Reading a binder interface on HxlR, one substitution at a time

The target is HxlR, a bacterial transcriptional activator of the helix-turn-helix family. Its site combines a helical surface, rich in charges but with hydrophobic patches, and adjoining strands and loops.

Target sequence: MKVGISCDLKRAGDRDFRCFFELSQQVIGGKWKFKILFYLSQNSVMRFGELRDAIYGISEKVLIQQLKELAADQIVHREVYKQVPPKVEYSLTPLGQTLIPTLENLFDWGQKYASHLVAQKCNMPIEPGEILDDIELRVKEVTD

The starting design is a 64-residue minibinder that meets this site with two helices.

Starting sequence: SEEIEELEEILYDLNLFAREIKFAIKEAEEKGAKEEVLRSLRKRLRFTRNEIIDTQREIQELQQ

Predicted structure:
Amino acid sequence: MKVGISCDLKRAGDRDFRCFFELSQQVIGGKWKFKILFYLSQNSVMRFGELRDAIYGISEKVLIQQLKELAADQIVHREVYKQVPPKVEYSLTPLGQTLIPTLENLFDWGQKYASHLVAQKCNMPIEPGEILDDIELRVKEVTD
Amino acid sequence: SEEIEELEEILYDLNLFAREIKFAIKEAEEKGAKEEVLRSLRKRLRFTRNEIIDTQREIQELQQ
């Protein structure tokens, strides 16, 4: 049964896409952008060093590049304070704030999936979509 | 080229953040911050400087 999804090539700005999920992936997808956006959603403003410290394994070059892309897409606001010492702050734009429920749902789904994996390894029954109590601790306990 | 322009923008920000760390070290020293804090800041400055050098090398390689 077809649900009316158009496969026509669409263009918005510099981006070509055939469905809106593709557009979403182009704007906020990849290895790092969900983490960056999630931390910005949990804090009103973050400095570069705070973001770098929050995101394990990211290099400064990669973080700068990711933030530049998010700013170019108007999801992240970069504020430079011309002072001594210089200060640069990052925050979600009003458009970027509309992603907060989506980011929270993605985080919650990760907990559901981790709960499933823990239950499977421990041979425990679990309902689809259940989140085990203390899931962070439980994941640590089953990790060898 | 567009690749070089992107790397130059990255380099600009790396230098900006290195300068920010340098001032943070200076301020921490003046306020008598704990040695652990100073060691951490100096380590971060060293990492940022290494990324600057690597980025400069990438730009040079693309210009050849």

All structures and binding outcomes here come from computer prediction, not from experiment. Every substitution is in the binder, and each mutant is built from and compared with the reference, meaning the best design so far.

Is p.Thr48Asn predicted to make the binder stickier to the target? Yes, stickier, and the mutant becomes the reference. On the binder's second helix, Thr48 hydrogen-bonds to target Glu60 and rests against it; asparagine keeps only the hydrogen bond. Elsewhere, binder Glu51 gains contact with target Ser59, while binder Phe23 loses target Val84. The amide may suit the carboxylate better, though the contacts do not settle this.

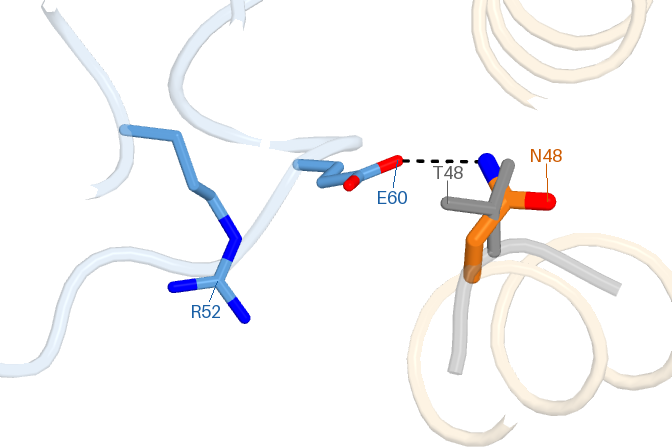
The p.Thr48Asn substitution beside target Arg52 and Glu60, with the old side chain gray, the new one orange and target residues blue. In every panel, a dashed line is a polar contact in that particular model; some don't hold up in repeat predictions, and the text doesn't count them.

Might the p.Arg44His mutant be expected to bind more poorly? Yes, poorer binding is expected, so arginine stays. Also on the second helix, Arg44 forms a salt bridge with target Asp53. Histidine instead touches and hydrogen-bonds to target Arg52. Shorter and mostly uncharged, it apparently cannot make up for the lost charge pair.

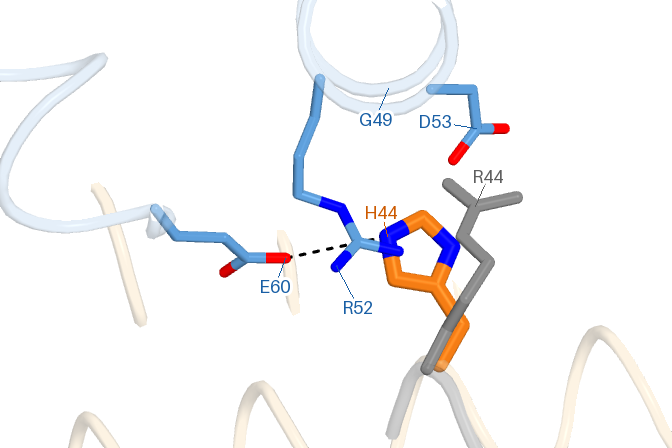
The p.Arg44His substitution with target Gly49, Arg52, Asp53 and Glu60.

Does p.Glu51Phe leave predicted binding unchanged? No, it falls steeply, and the mutant is dropped. Glu51 lies against target Ser59 and Glu60 and hydrogen-bonds to the backbone of target Glu60 and Lys61. With phenylalanine, no reliable placement of the binder emerges. A bulky ring cannot accept those hydrogen bonds, which probably anchor the second helix.

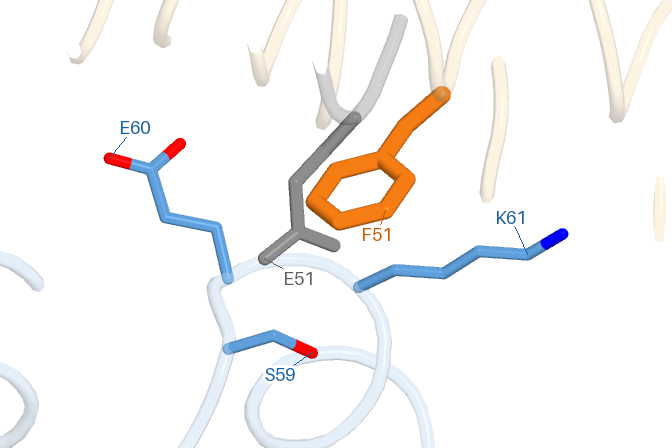
The p.Glu51Phe substitution with target Ser59, Glu60 and Lys61.

What is the best estimate for p.Arg19Lys: does it strengthen, weaken or preserve binding? It preserves it, by this estimate, and the reference stands. On the first helix, either side chain leans on Pro86 in a target loop. Both have a long hydrocarbon stem, which may be all this contact needs.

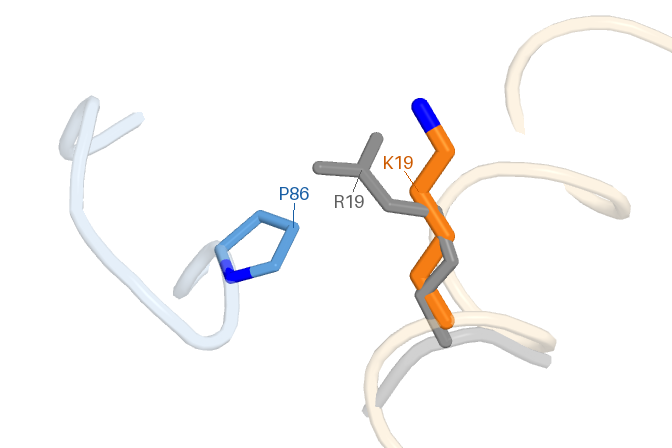
The p.Arg19Lys substitution beside target Pro86.

Is p.Glu20Lys predicted to make the binder stickier? No, far less sticky, so glutamate remains. Glu20, on the first helix, makes a salt bridge with target Arg47, whereas the mutant has no dependable bound arrangement. Reversing the charge presumably turns an attraction into a repulsion.

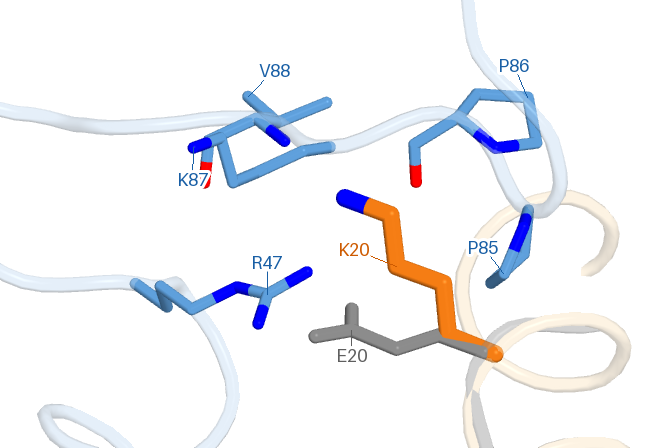
The p.Glu20Lys mutant laid onto the earlier design's pose, with target Arg47, Pro85, Pro86, Lys87 and Val88.

Might p.Phe17Lys be expected to weaken binding? Yes, much poorer binding is expected, and it is set aside. Phe17 reaches from the first helix into a hydrophobic patch formed by target Phe48, Ile64 and Val88. With lysine, the binder's position becomes uncertain. Losing the ring and putting a charge among nonpolar groups are both likely to be costly.

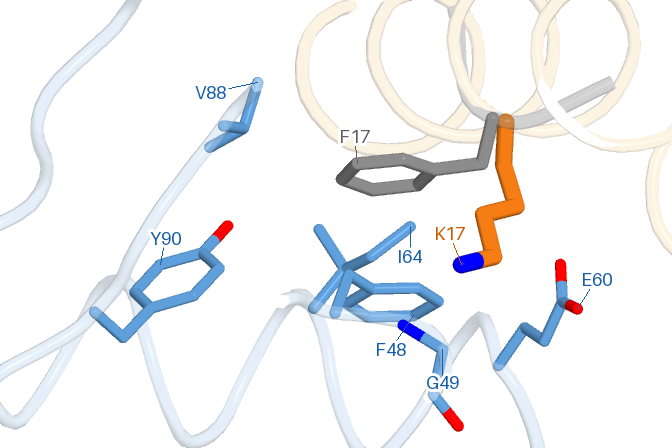
The p.Phe17Lys mutant laid onto the earlier design's pose, near target Phe48, Ile64 and Val88.

Does p.Ile10Val leave predicted binding unchanged? Yes, essentially unchanged, and the reference keeps isoleucine. Ile10, early in the first helix, sits against target Lys61 and Ile64, and so does valine. Both are hydrophobic and branch at the beta carbon, next to the backbone, so isoleucine's extra carbon seems dispensable.

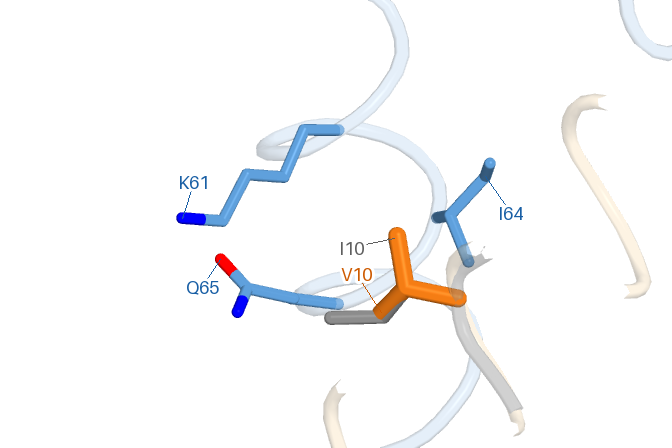
The p.Ile10Val substitution with target Lys61, Ile64 and Gln65.

Would p.Phe17Tyr strengthen, weaken or preserve binding? The prediction is that it strengthens it, making this the new reference. The ring stays against target Phe48 but trades Ile64 and Val88 for Gly49 and Glu60. Binder Phe23 regains target Val84, and binder Leu16 loses target Val88. Tyrosine, unlike lysine, retains the aromatic contact, and its hydroxyl may suit the patch's polar edge, although no new hydrogen bond appears.

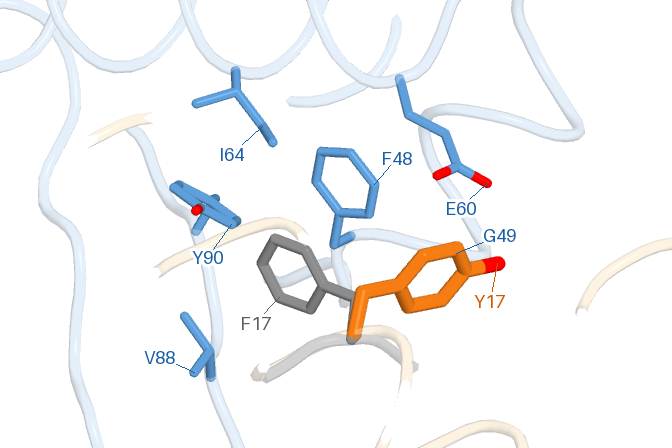
The p.Phe17Tyr substitution with target Phe48, Gly49, Glu60, Ile64 and Val88.

Should p.Leu14Val make the binder stickier? No, it is predicted to be less sticky, and leucine stays. From the first helix, Leu14 spans target Glu60 and Ile64, while valine reaches only Ile64. The shorter side chain probably leaves this space underfilled.

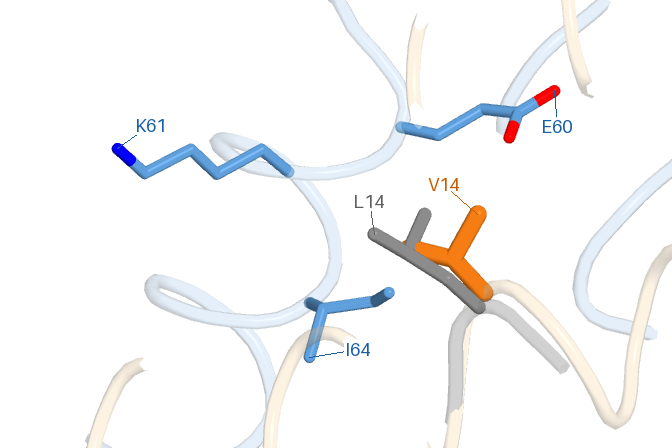
The p.Leu14Val substitution with target Glu60, Lys61 and Ile64.

Might the p.Phe23Lys mutant be expected to bind more poorly? Yes, far more poorly, so it goes no further. Phe23, farther along the first helix, covers target Val84 and Pro85; lysine touches only Pro85. Binder Arg19 also slips from target Pro86 to Pro85. This nonpolar loop seems to prefer a broad ring to a slender, charged chain.

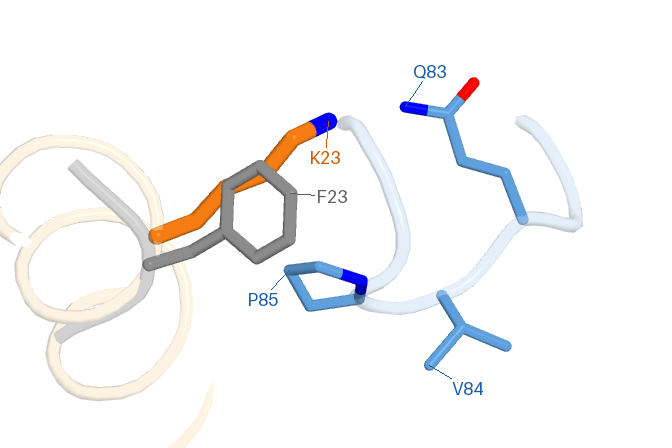
The p.Phe23Lys substitution with target Gln83, Val84 and Pro85.

Does p.Asn48Thr leave predicted binding unchanged? No, it goes down, and asparagine is retained. This restores the original residue, now alongside binder Tyr17. Both side chains touch and hydrogen-bond to target Glu60 here, so the contacts do not explain the difference, but the preference for asparagine holds in both backgrounds.

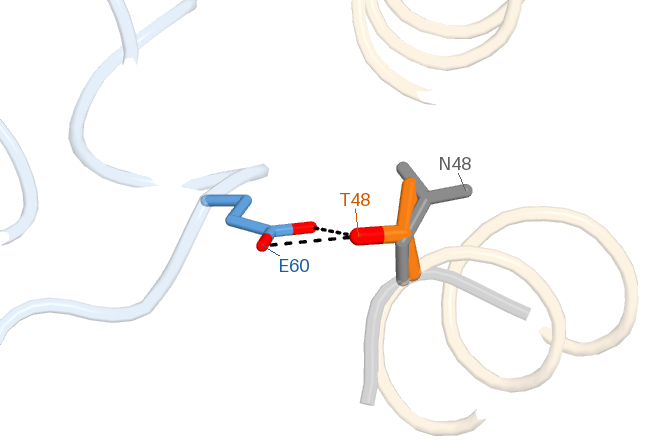
The p.Asn48Thr substitution beside target Glu60.

By the best estimate, does p.Glu58Ile strengthen, weaken or preserve binding? It weakens it greatly, by this estimate, and is discarded. Late in the second helix, Glu58 forms a salt bridge with target Lys61, which isoleucine only grazes. Binder Tyr17 gains contact and a hydrogen bond with target Arg52, but binder Arg44 comes close to that same positive charge, and binder Phe23 loses target Val84. The missing salt bridge is the likeliest cause.

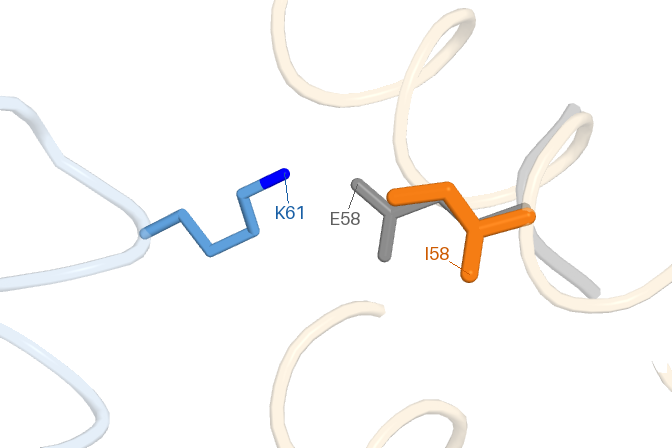
The p.Glu58Ile substitution beside target Lys61.

Is p.Ile10Asn predicted to make the binder stickier? No, much less sticky, so the reference holds. Where isoleucine nestles against target Ile64 and Lys61, asparagine yields no trustworthy model of the complex. It is close to valine in size, which suggests that its polarity or shape is the trouble.

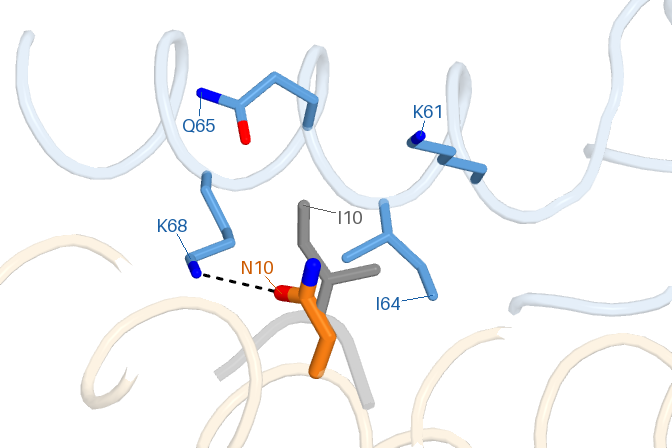
The p.Ile10Asn substitution with target Lys61, Ile64, Gln65 and Lys68.

Might a mutant with both p.Leu14Met and p.Arg44Lys be expected to bind more poorly? No; it should bind better, by this prediction, and both enter the reference. Met14 keeps contact with target Glu60 and exchanges Ile64 for Lys61. Lys44 preserves the salt bridge to target Asp53, while binder Phe23 loses target Val84. Methionine's flexible reach may help, as may lysine's smaller charged tip, but neither is tested alone, so neither can be credited.

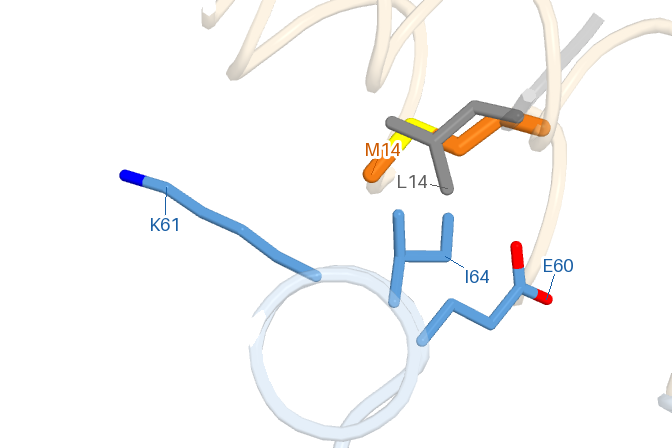
The p.Leu14Met substitution with target Glu60, Lys61 and Ile64.

Does p.Glu9Trp leave predicted binding unchanged? Yes, about the same, and glutamate stays. On the first helix, Glu9 makes a salt bridge with target Lys68; tryptophan instead lies against target Lys68 and Arg78. An aromatic ring can pair well with such long cationic side chains, perhaps offsetting the lost bridge.

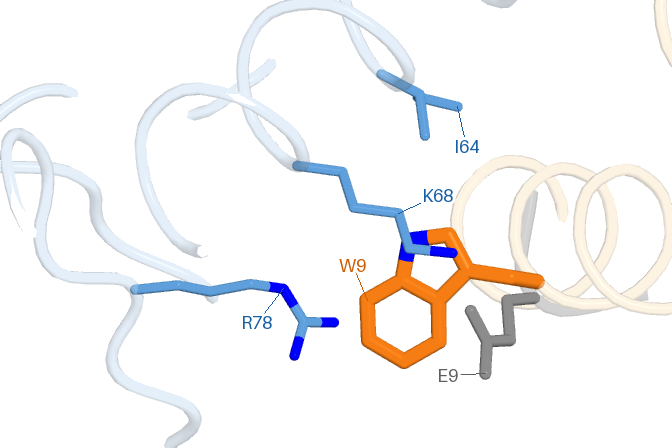
The p.Glu9Trp substitution with target Ile64, Lys68 and Arg78.

Would p.Ile10Leu strengthen, weaken or preserve binding? It is estimated to weaken it sharply, so isoleucine remains. Both isomers touch target Lys61, Ile64 and Gln65, though binder Met14 loses target Glu60. That small change hardly explains so large a drop. Since valine is tolerated and leucine and asparagine are not, branching at the beta carbon may be what fits here.

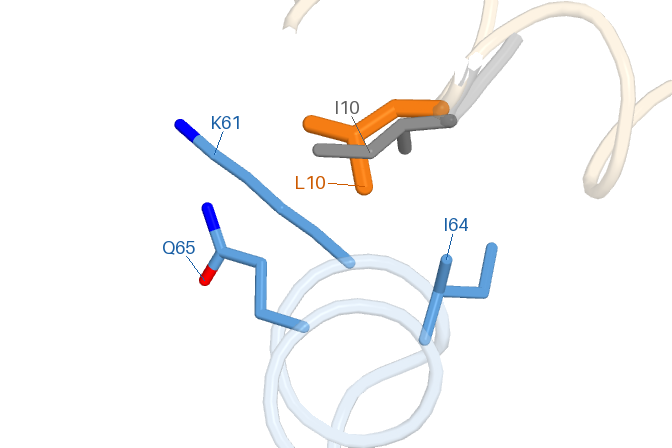
The p.Ile10Leu substitution with target Lys61, Ile64 and Gln65.

Should p.Glu51Gln make the binder stickier? No, it is predicted to be far less sticky and is not kept. In this reference, Glu51 adds a salt bridge with target Arg52 to its backbone hydrogen bonds, despite lying near the like charge of target Glu60. Glutamine has nearly the same shape, yet the complex cannot be modelled with confidence. Together with the phenylalanine result, this points to the carboxylate itself.

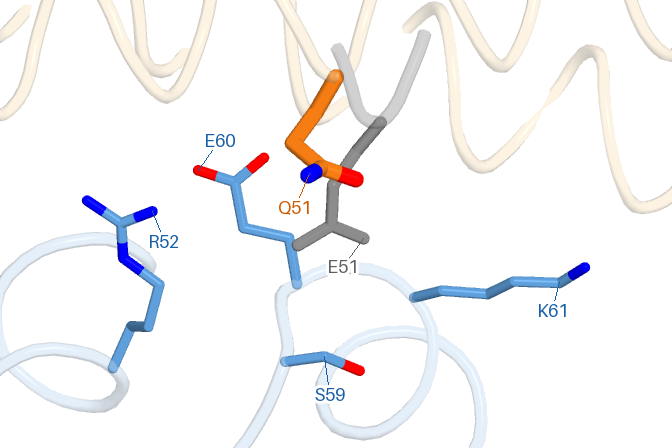
The p.Glu51Gln substitution with target Arg52, Ser59, Glu60 and Lys61.

Might p.Glu9Pro be expected to weaken binding? Yes, much poorer binding is expected, and the reference is unchanged. Proline cannot form Glu9's salt bridge to target Lys68, and no convincing bound structure results. Because tryptophan gives up that bridge harmlessly, the likelier problem is that proline, lacking a backbone amide hydrogen, disrupts the first helix.

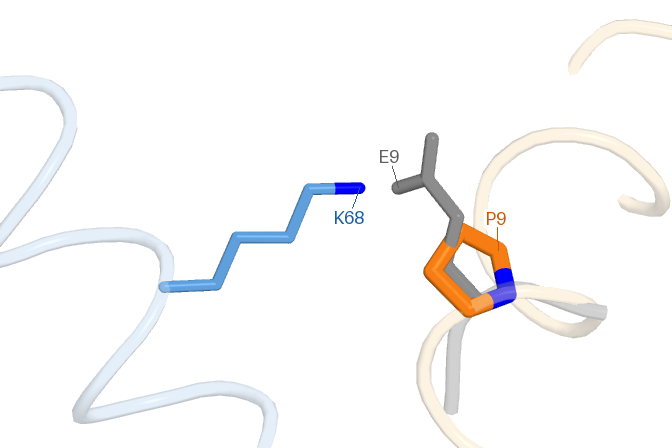
The p.Glu9Pro mutant laid onto the earlier design's pose, beside target Lys68.

The best design overall carries p.Leu14Met, p.Phe17Tyr, p.Arg44Lys and p.Thr48Asn. It has a confidently modelled interface and is predicted to bind far better than the start.

Final sequence: SEEIEELEEILYDMNLYAREIKFAIKEAEEKGAKEEVLRSLRKKLRFNRNEIIDTQREIQELQQ

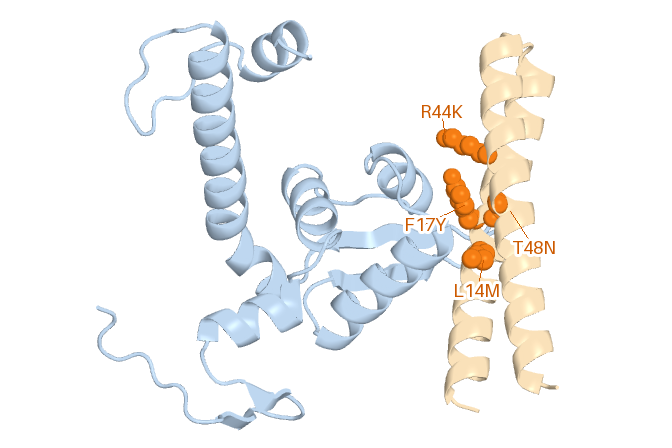
The final complex, with the target pale blue, the binder pale orange and side chains that differ from the start as orange spheres.

For this target, the predictions favor a first helix that supplies fitted, largely hydrophobic side chains. That means isoleucine or valine at binder position 10 against target Ile64, something longer than valine at 14, an aromatic ring at 17 against target Phe48, preferably tyrosine, and phenylalanine at 23 against target Pro85.

They also favor matched polar partners: binder Glu20 for target Arg47, Glu58 for target Lys61, and Glu51 for target Arg52 and the backbone of Glu60 and Lys61. Binder position 44 suits a positive charge facing target Asp53, and 48 an asparagine facing target Glu60. There is some freedom at binder position 19, which accepts lysine, and at 9, which accepts tryptophan. The changes to avoid in the binder are lysine at 17 or 23, leucine or asparagine at 10, proline at 9, and loss of the negative charge at 20, 51 or 58.